# A helical minibinder against a RelE/ParE family toxin

The binder covered a mostly helical face of a type II toxin-antitoxin system RelE/ParE family toxin from Lachnospiraceae. This surface combined a patch of aliphatic and aromatic side chains with many acidic ones, and the binder lay across it with its third and fourth helices.

Target sequence: MDNFEVKLSRESIYDIADISEYIELRFGFERAEQFDDEIQDVLSELSWKFKHNRGTGIYYRGKLILKKVFKPSIIFYFVDDIEKKIYVVRVLRHERDWQKILRETTSYTFD

Starting binder: MEFEIMRLALEVIAETGDPEVAAEFFRALRSLARGEDPDESAATLYRLVTSNVPDPDLRRRARRAALRFLYRARYRRR

Folding the sequences together gives this model.
Amino acid sequence: MDNFEVKLSRESIYDIADISEYIELRFGFERAEQFDDEIQDVLSELSWKFKHNRGTGIYYRGKLILKKVFKPSIIFYFVDDIEKKIYVVRVLRHERDWQKILRETTSYTFD
Amino acid sequence: MEFEIMRLALEVIAETGDPEVAAEFFRALRSLARGEDPDESAATLYRLVTSNVPDPDLRRRARRAALRFLYRARYRRR
């Protein structure tokens, strides 16, 4: 089983920062630290377990955006099978209008 | 420059051992200290720590510091 390289967009890092701070303000430092660890575990899992997640029906530059549920958030990504890379575009809480957000986004910043 | 990030930067540089990574790290820190694109600089530090710090405790602390700084840069502005 191939491990694909997971790359985070700048926008997804902003998303993670927003969620982590929300958790810290509402539930304390230890819970935020736990979230920081859990998201890294999920992203590590995504590197080899990415093929069976559901599609969003939304495309970015010809690539279908897939979603991985990580309650209460959803990790949105697309796959480059040729370069064996996974591009995480956003990490959004499930109650947000992520369909509108994804449809209206014209570009993501990757390093 | 935030004291916590600077202190952790010294520890990160000592651990990485790769001078090109260290130089990239210093560039991001310098940009952050000058207030140049603080959101971008903090996000860059998050990526660099994730990719280049093998010690899990230092990596966790440094990532946490970068996330806190990134939040402050984006939302504690007027």

All structures and binding changes described here were predicted by computation, and none was observed experimentally.

## Step 1: I5L and R74K

I5L and R74K were predicted to strengthen binding greatly, and the variant became the current lead. Binder position 5 made no steady contact, while K74, like the arginine, lay against target Y14 and paired with D18. Elsewhere, binder D37 gained a salt bridge to target R10, binder D39 a hydrogen bond to Y14, and binder Y46 contact with L8. Binder R47 let go of target D111, and L70 of A17. This resettling may explain the gain, but neither substitution could be credited alone.

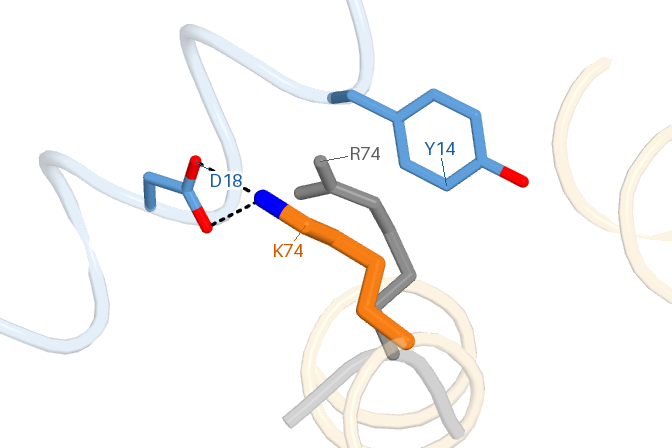
R74K beside target Y14 and D18, with the old side chain gray, the new one orange and target residues blue. Each close-up shows one of several predicted models, with close polar atoms joined by dashes; the discussion ignores those that don't recur across predictions.

## Step 2: R47F and R64F

With R47F and R64F, the modelled interaction got much weaker, and no reliable pose emerged. Binder R47 had hydrogen-bonded to the target's L8 backbone and touched I13. Binder R64 had paired with target E24 and D36, hydrogen-bonded to S20 and rested on F29. Phenylalanine could plausibly replace only the nonpolar contacts.

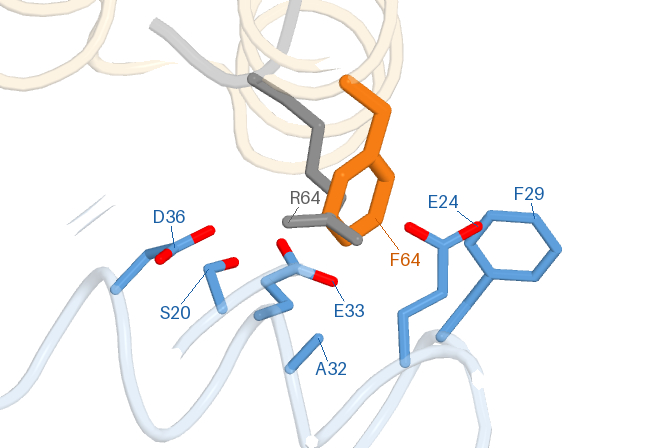
R64F among target S20, E24, F29 and D36.

## Step 3: R63L and R68L

R63L and R68L were predicted to weaken binding sharply, leaving the binder's placement uncertain. These fourth-helix arginines had formed salt bridges to target D37 and E24, respectively. Leucines probably left those carboxylates without partners.

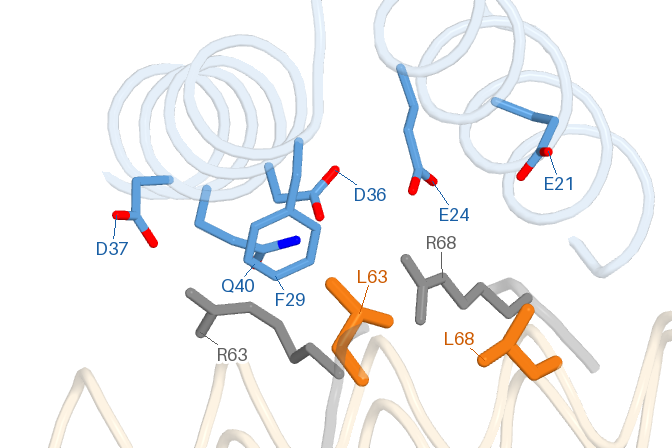
R63L and R68L on the earlier pose, near target E24, F29, D37 and Q40.

## Step 4: R64W and L70W

The modelled interaction got far weaker with R64W and L70W, and no pose could be trusted. Tryptophan removed the binder's charge beside target E24 and D36, and may have been too bulky where binder L70 had met target Y14.

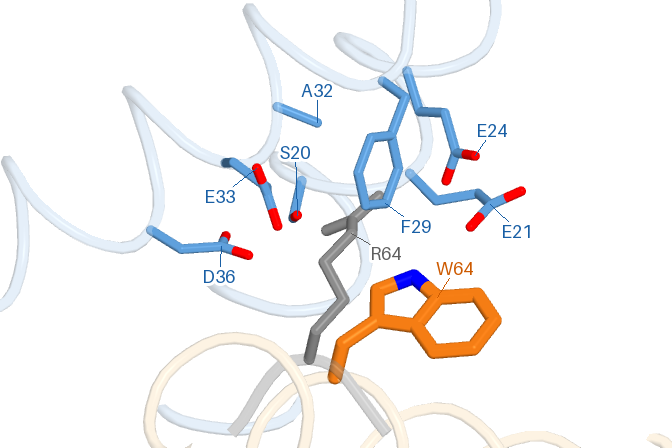
R64W on the earlier pose, near target S20, E24, F29 and D36.

## Step 5: S41A and D55N

S41A and D55N were predicted to strengthen binding, and both were carried forward. Neither binder position, in the third helix and the following loop, contacted the target steadily. Binder Y46, T50 and L70 gained packing against target I16, Q40 and I13, respectively, while binder R68 left F29. Alanine might have steadied the helix, and losing a negative charge might have suited the acidic target, but the two were not separated.

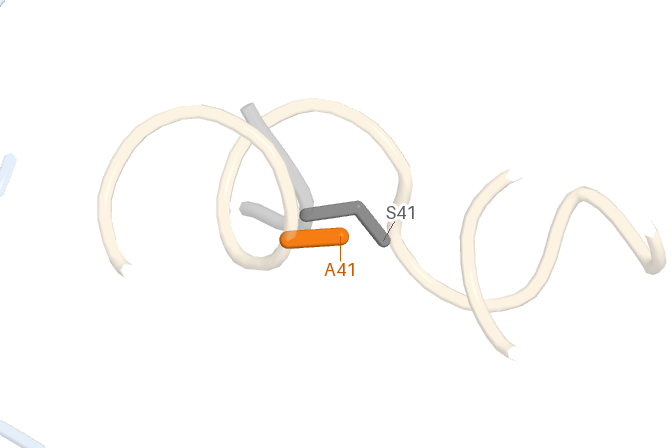
S41A, with no target residue close enough to draw.

## Step 6: D37E and R60L

D37E and R60L were predicted to weaken binding severely, with no dependable pose. The binder's loop residue D37 had paired with target R10, and binder R60 with the target's own D37. Glutamate kept the charge with a longer reach, whereas leucine could not form a salt bridge.

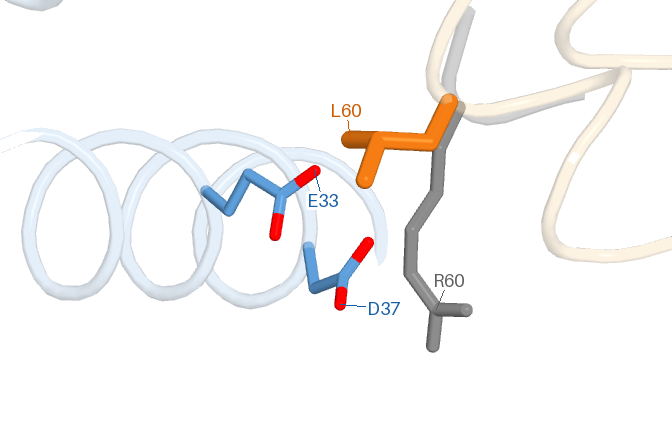
R60L on the earlier pose, near target E33 and D37.

## Step 7: R64H and L70Y

Under R64H and L70Y, the modelled interaction became much weaker and the pose uncertain. Histidine, shorter and mostly neutral, seemed unlikely to span target E24 and D36. Tyrosine added bulk and a hydroxyl where binder L70 had fitted against target I13 and Y14.

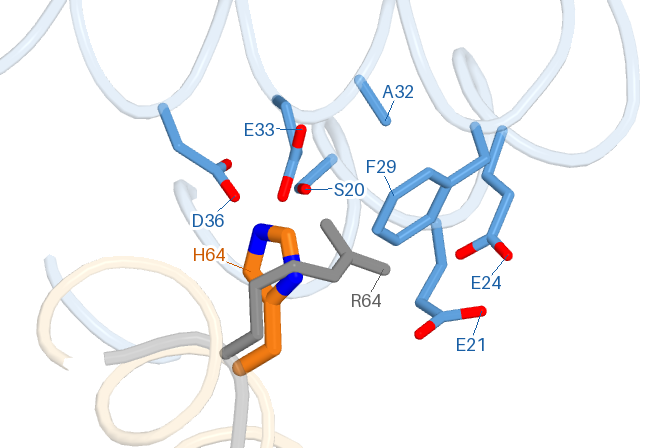
R64H on the earlier pose, near target S20, E24 and D36.

## Step 8: T50H and R60V

T50H and R60V were predicted to weaken binding greatly, and the binder took a different pose. Binder T50 had hydrogen-bonded to target Q40, and R60 had paired with target D37. Now H50 lay on target F29, and V60 on target E21, E24 and L25, apparently a poor exchange for those polar anchors.

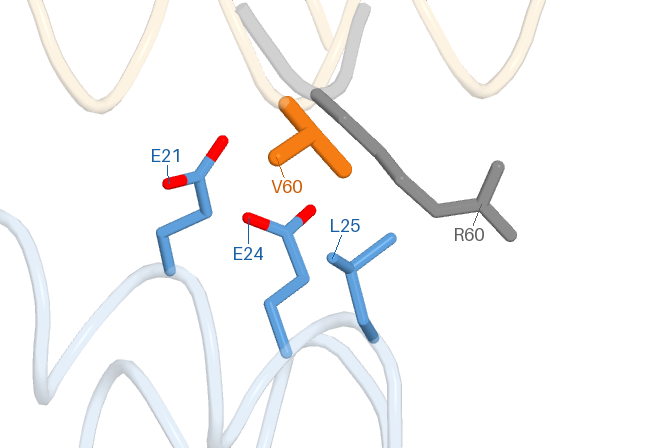
R60V near target E21, E24 and L25, with the old binder laid onto the new pose.

## Step 9: D39G and R60Q

The modelled interaction weakened steeply with D39G and R60Q. Glycine gave up binder D39's hydrogen bond to target Y14, scarcely reached that ring and may have loosened the third helix. Binder Q60 still met target D37, but through a neutral hydrogen bond instead of a salt bridge. Binder T50 also lost target Q40, and Y46 lost I16.

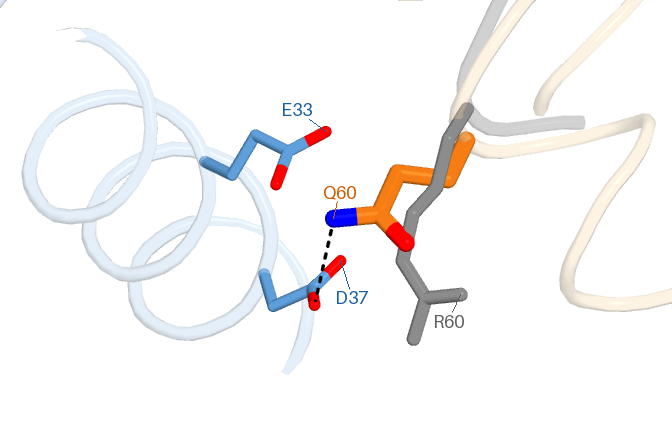
R60Q beside target E33 and D37.

## Step 10: T50E and L67Y

T50E and L67Y were predicted to weaken binding heavily, and the binder found no convincing position. Glutamate put negative charge beside target Q40, near an acidic stretch. Tyrosine may have crowded target I16 and A17, where binder L67 had nestled.

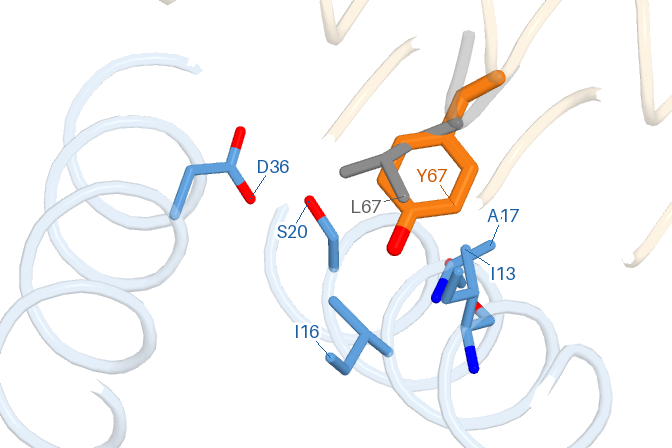
L67Y on the earlier pose, near target I13, I16 and A17.

## Step 11: R63P and R64Y

After R63P and R64Y, the modelled interaction was far weaker and the pose unreliable. The binder lost the arginines that had paired with target D37, E24 and D36, and proline probably disturbed its fourth helix too.

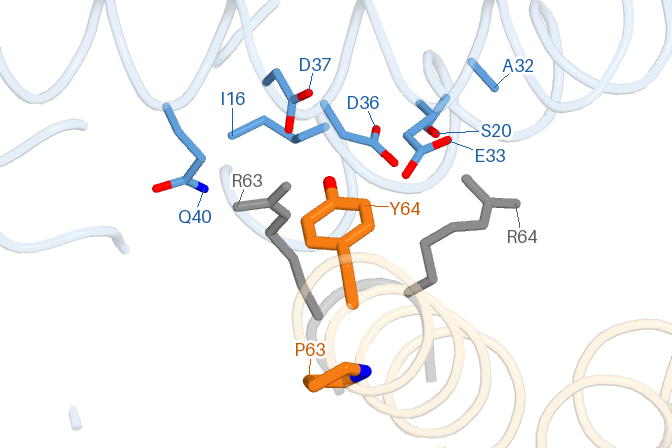
R63P and R64Y near target S20, D36, D37 and Q40.

## Step 12: L67K and R77L

L67K and R77L were predicted to weaken binding markedly, with no credible pose. Binder R77 had only grazed target Y14, so the likelier cause was the lysine's charge against nonpolar target I16 and A17.

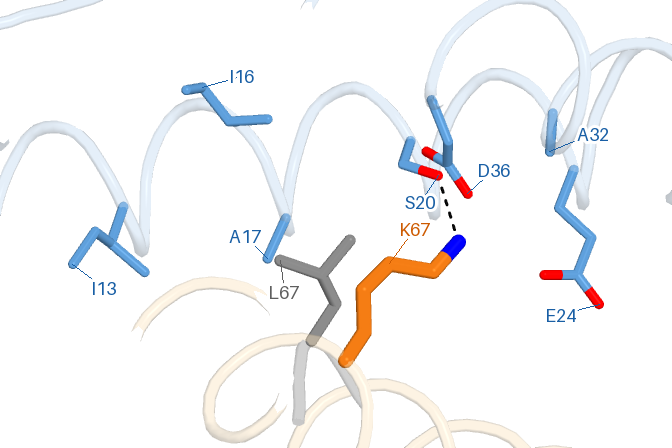
L67K near target I13, I16 and A17.

## Step 13: R68N and Y75K

The modelled interaction got much weaker with R68N and Y75K, and the pose was left in doubt. Binder R68 had paired with target E21 and E24, which a short, neutral asparagine could hardly reproduce. Binder Y75 had merely brushed target D18.

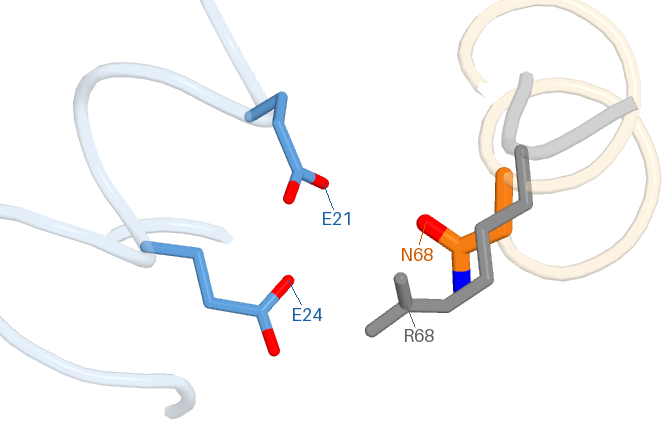
R68N near target E21 and E24.

## Step 14: L70Y and K74R

L70Y and K74R were predicted to weaken binding greatly, leaving no trustworthy pose. Arginine at binder position 74 had paired with target D18 in the starting design, so suspicion fell more on the tyrosine crowding target I13 and Y14. The reversion may still have contributed.

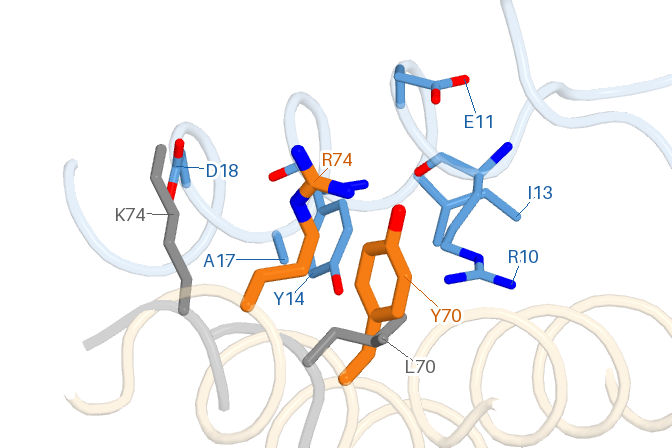
L70Y and K74R on the earlier pose, near target I13, Y14 and D18.

## Step 15: D37E and Y71L

With D37E and Y71L, the modelled interaction became far weaker. Binder E37 lost the salt bridge to target R10, which binder D39 took over. Binder L71 still touched target A17, D18 and E21, though with less surface than tyrosine. Binder Y46 lost target L8 and I16, and T50 its hydrogen bond to Q40, suggesting that the third helix had shifted.

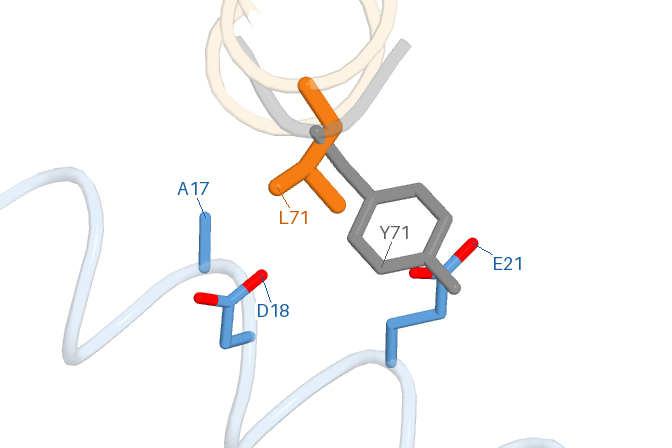
Y71L against target A17, D18 and E21.

## Step 16: A43N and R64H

A43N and R64H were predicted to weaken binding sharply, and no firm pose was found. Binder A43 had lightly touched target R10 and I13, perhaps leaving little room for asparagine. Histidine again replaced the arginine linking target S20, E24 and D36.

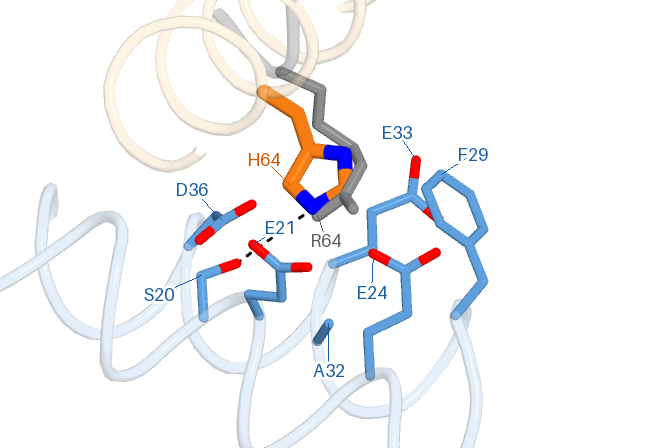
R64H among target S20, E24, F29 and D36.

## Step 17: A43H and R63Y

The modelled interaction was much weaker with A43H and R63Y, and the binder's position unclear. Histidine may have crowded target R10 and I13, while tyrosine could not supply binder R63's salt bridge to target D37.

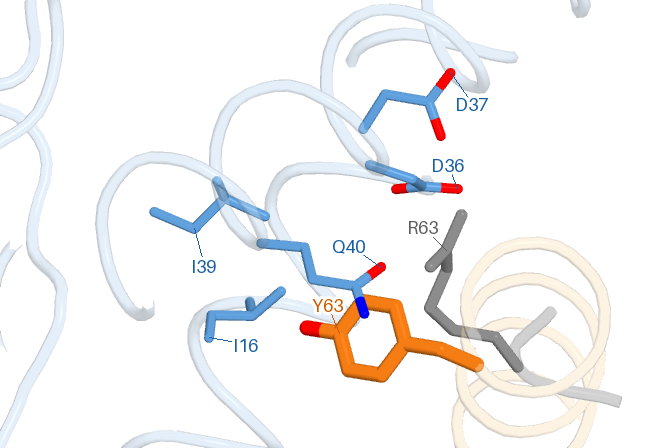
R63Y near target D36, D37 and Q40.

## Step 18: S51K and R78Q

S51K and R78Q were predicted to strengthen binding, and both joined the current lead. Neither binder position, in the third helix and at the C terminus, touched the target steadily before or after. Net charge was unchanged, and the contacts did not explain the gain.

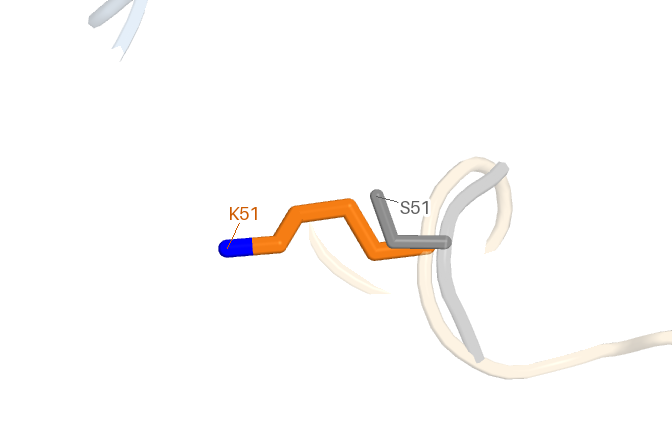
S51K, with no target residue close enough to draw.

## Step 19: D37R and R63K

D37R and R63K were predicted to weaken binding severely, with no reliable pose. Arginine at binder position 37 would have faced target R10 with like charge. Lysine kept binder R63's charge, but perhaps not its fit against target D36, D37 and Q40.

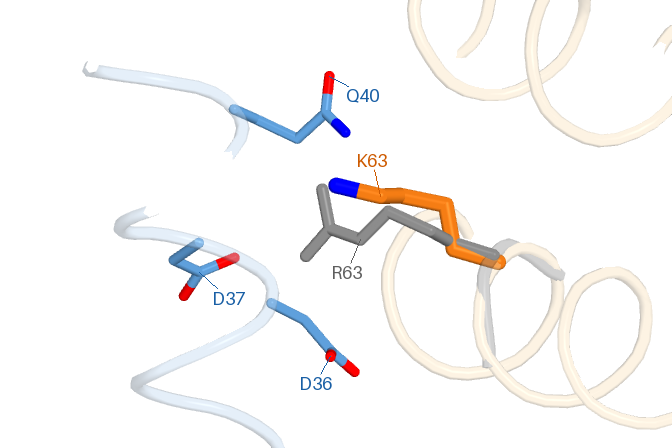
R63K on the earlier pose, near target D36, D37 and Q40.

## The final design

The best design came from step 18 and carried I5L, S41A, S51K, D55N, R74K and R78Q. It had a confidently modelled interface and was predicted to bind far more strongly than the starting binder.

Final binder: MEFELMRLALEVIAETGDPEVAAEFFRALRSLARGEDPDEAAATLYRLVTKNVPNPDLRRRARRAALRFLYRAKYRRQ

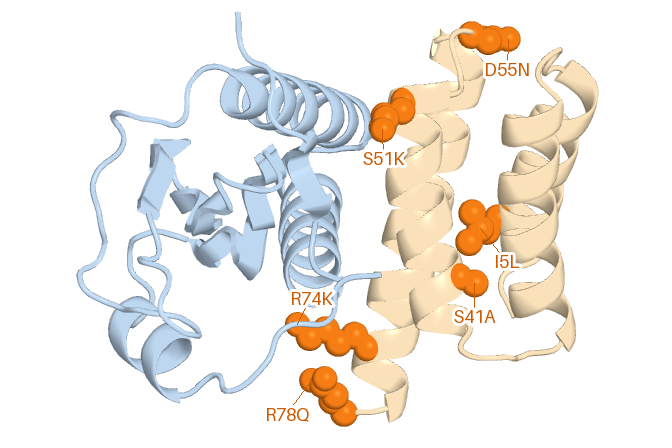
The final complex, with the target pale blue, the binder pale orange and the changed side chains as orange spheres.

## What this target wants

The predictions favored long, positive side chains along the binder's fourth helix: R60 and R63 at target D37, R64 between E24 and D36, R68 at E24, and K74 at D18. Between them, they favored binder L67 and L70 on the patch formed by target I13, I16, A17 and Y14, with binder Y71 alongside.

In and just before the third helix, the favored arrangement put binder D37 and E40 at target R10, binder D39 at Y14, and a small A43 near I13. Binder Y46 and R47 covered target L8 and I13, while binder Y46 and T50 hydrogen-bonded to Q40.

The predictions argued against neutralizing the interface arginines, enlarging or charging the central leucines, and lengthening or reversing the charge of binder D37. Gains came with modest substitutions that left this network largely intact, mostly away from the interface. Because substitutions always came in pairs, each single-position preference remains an inference.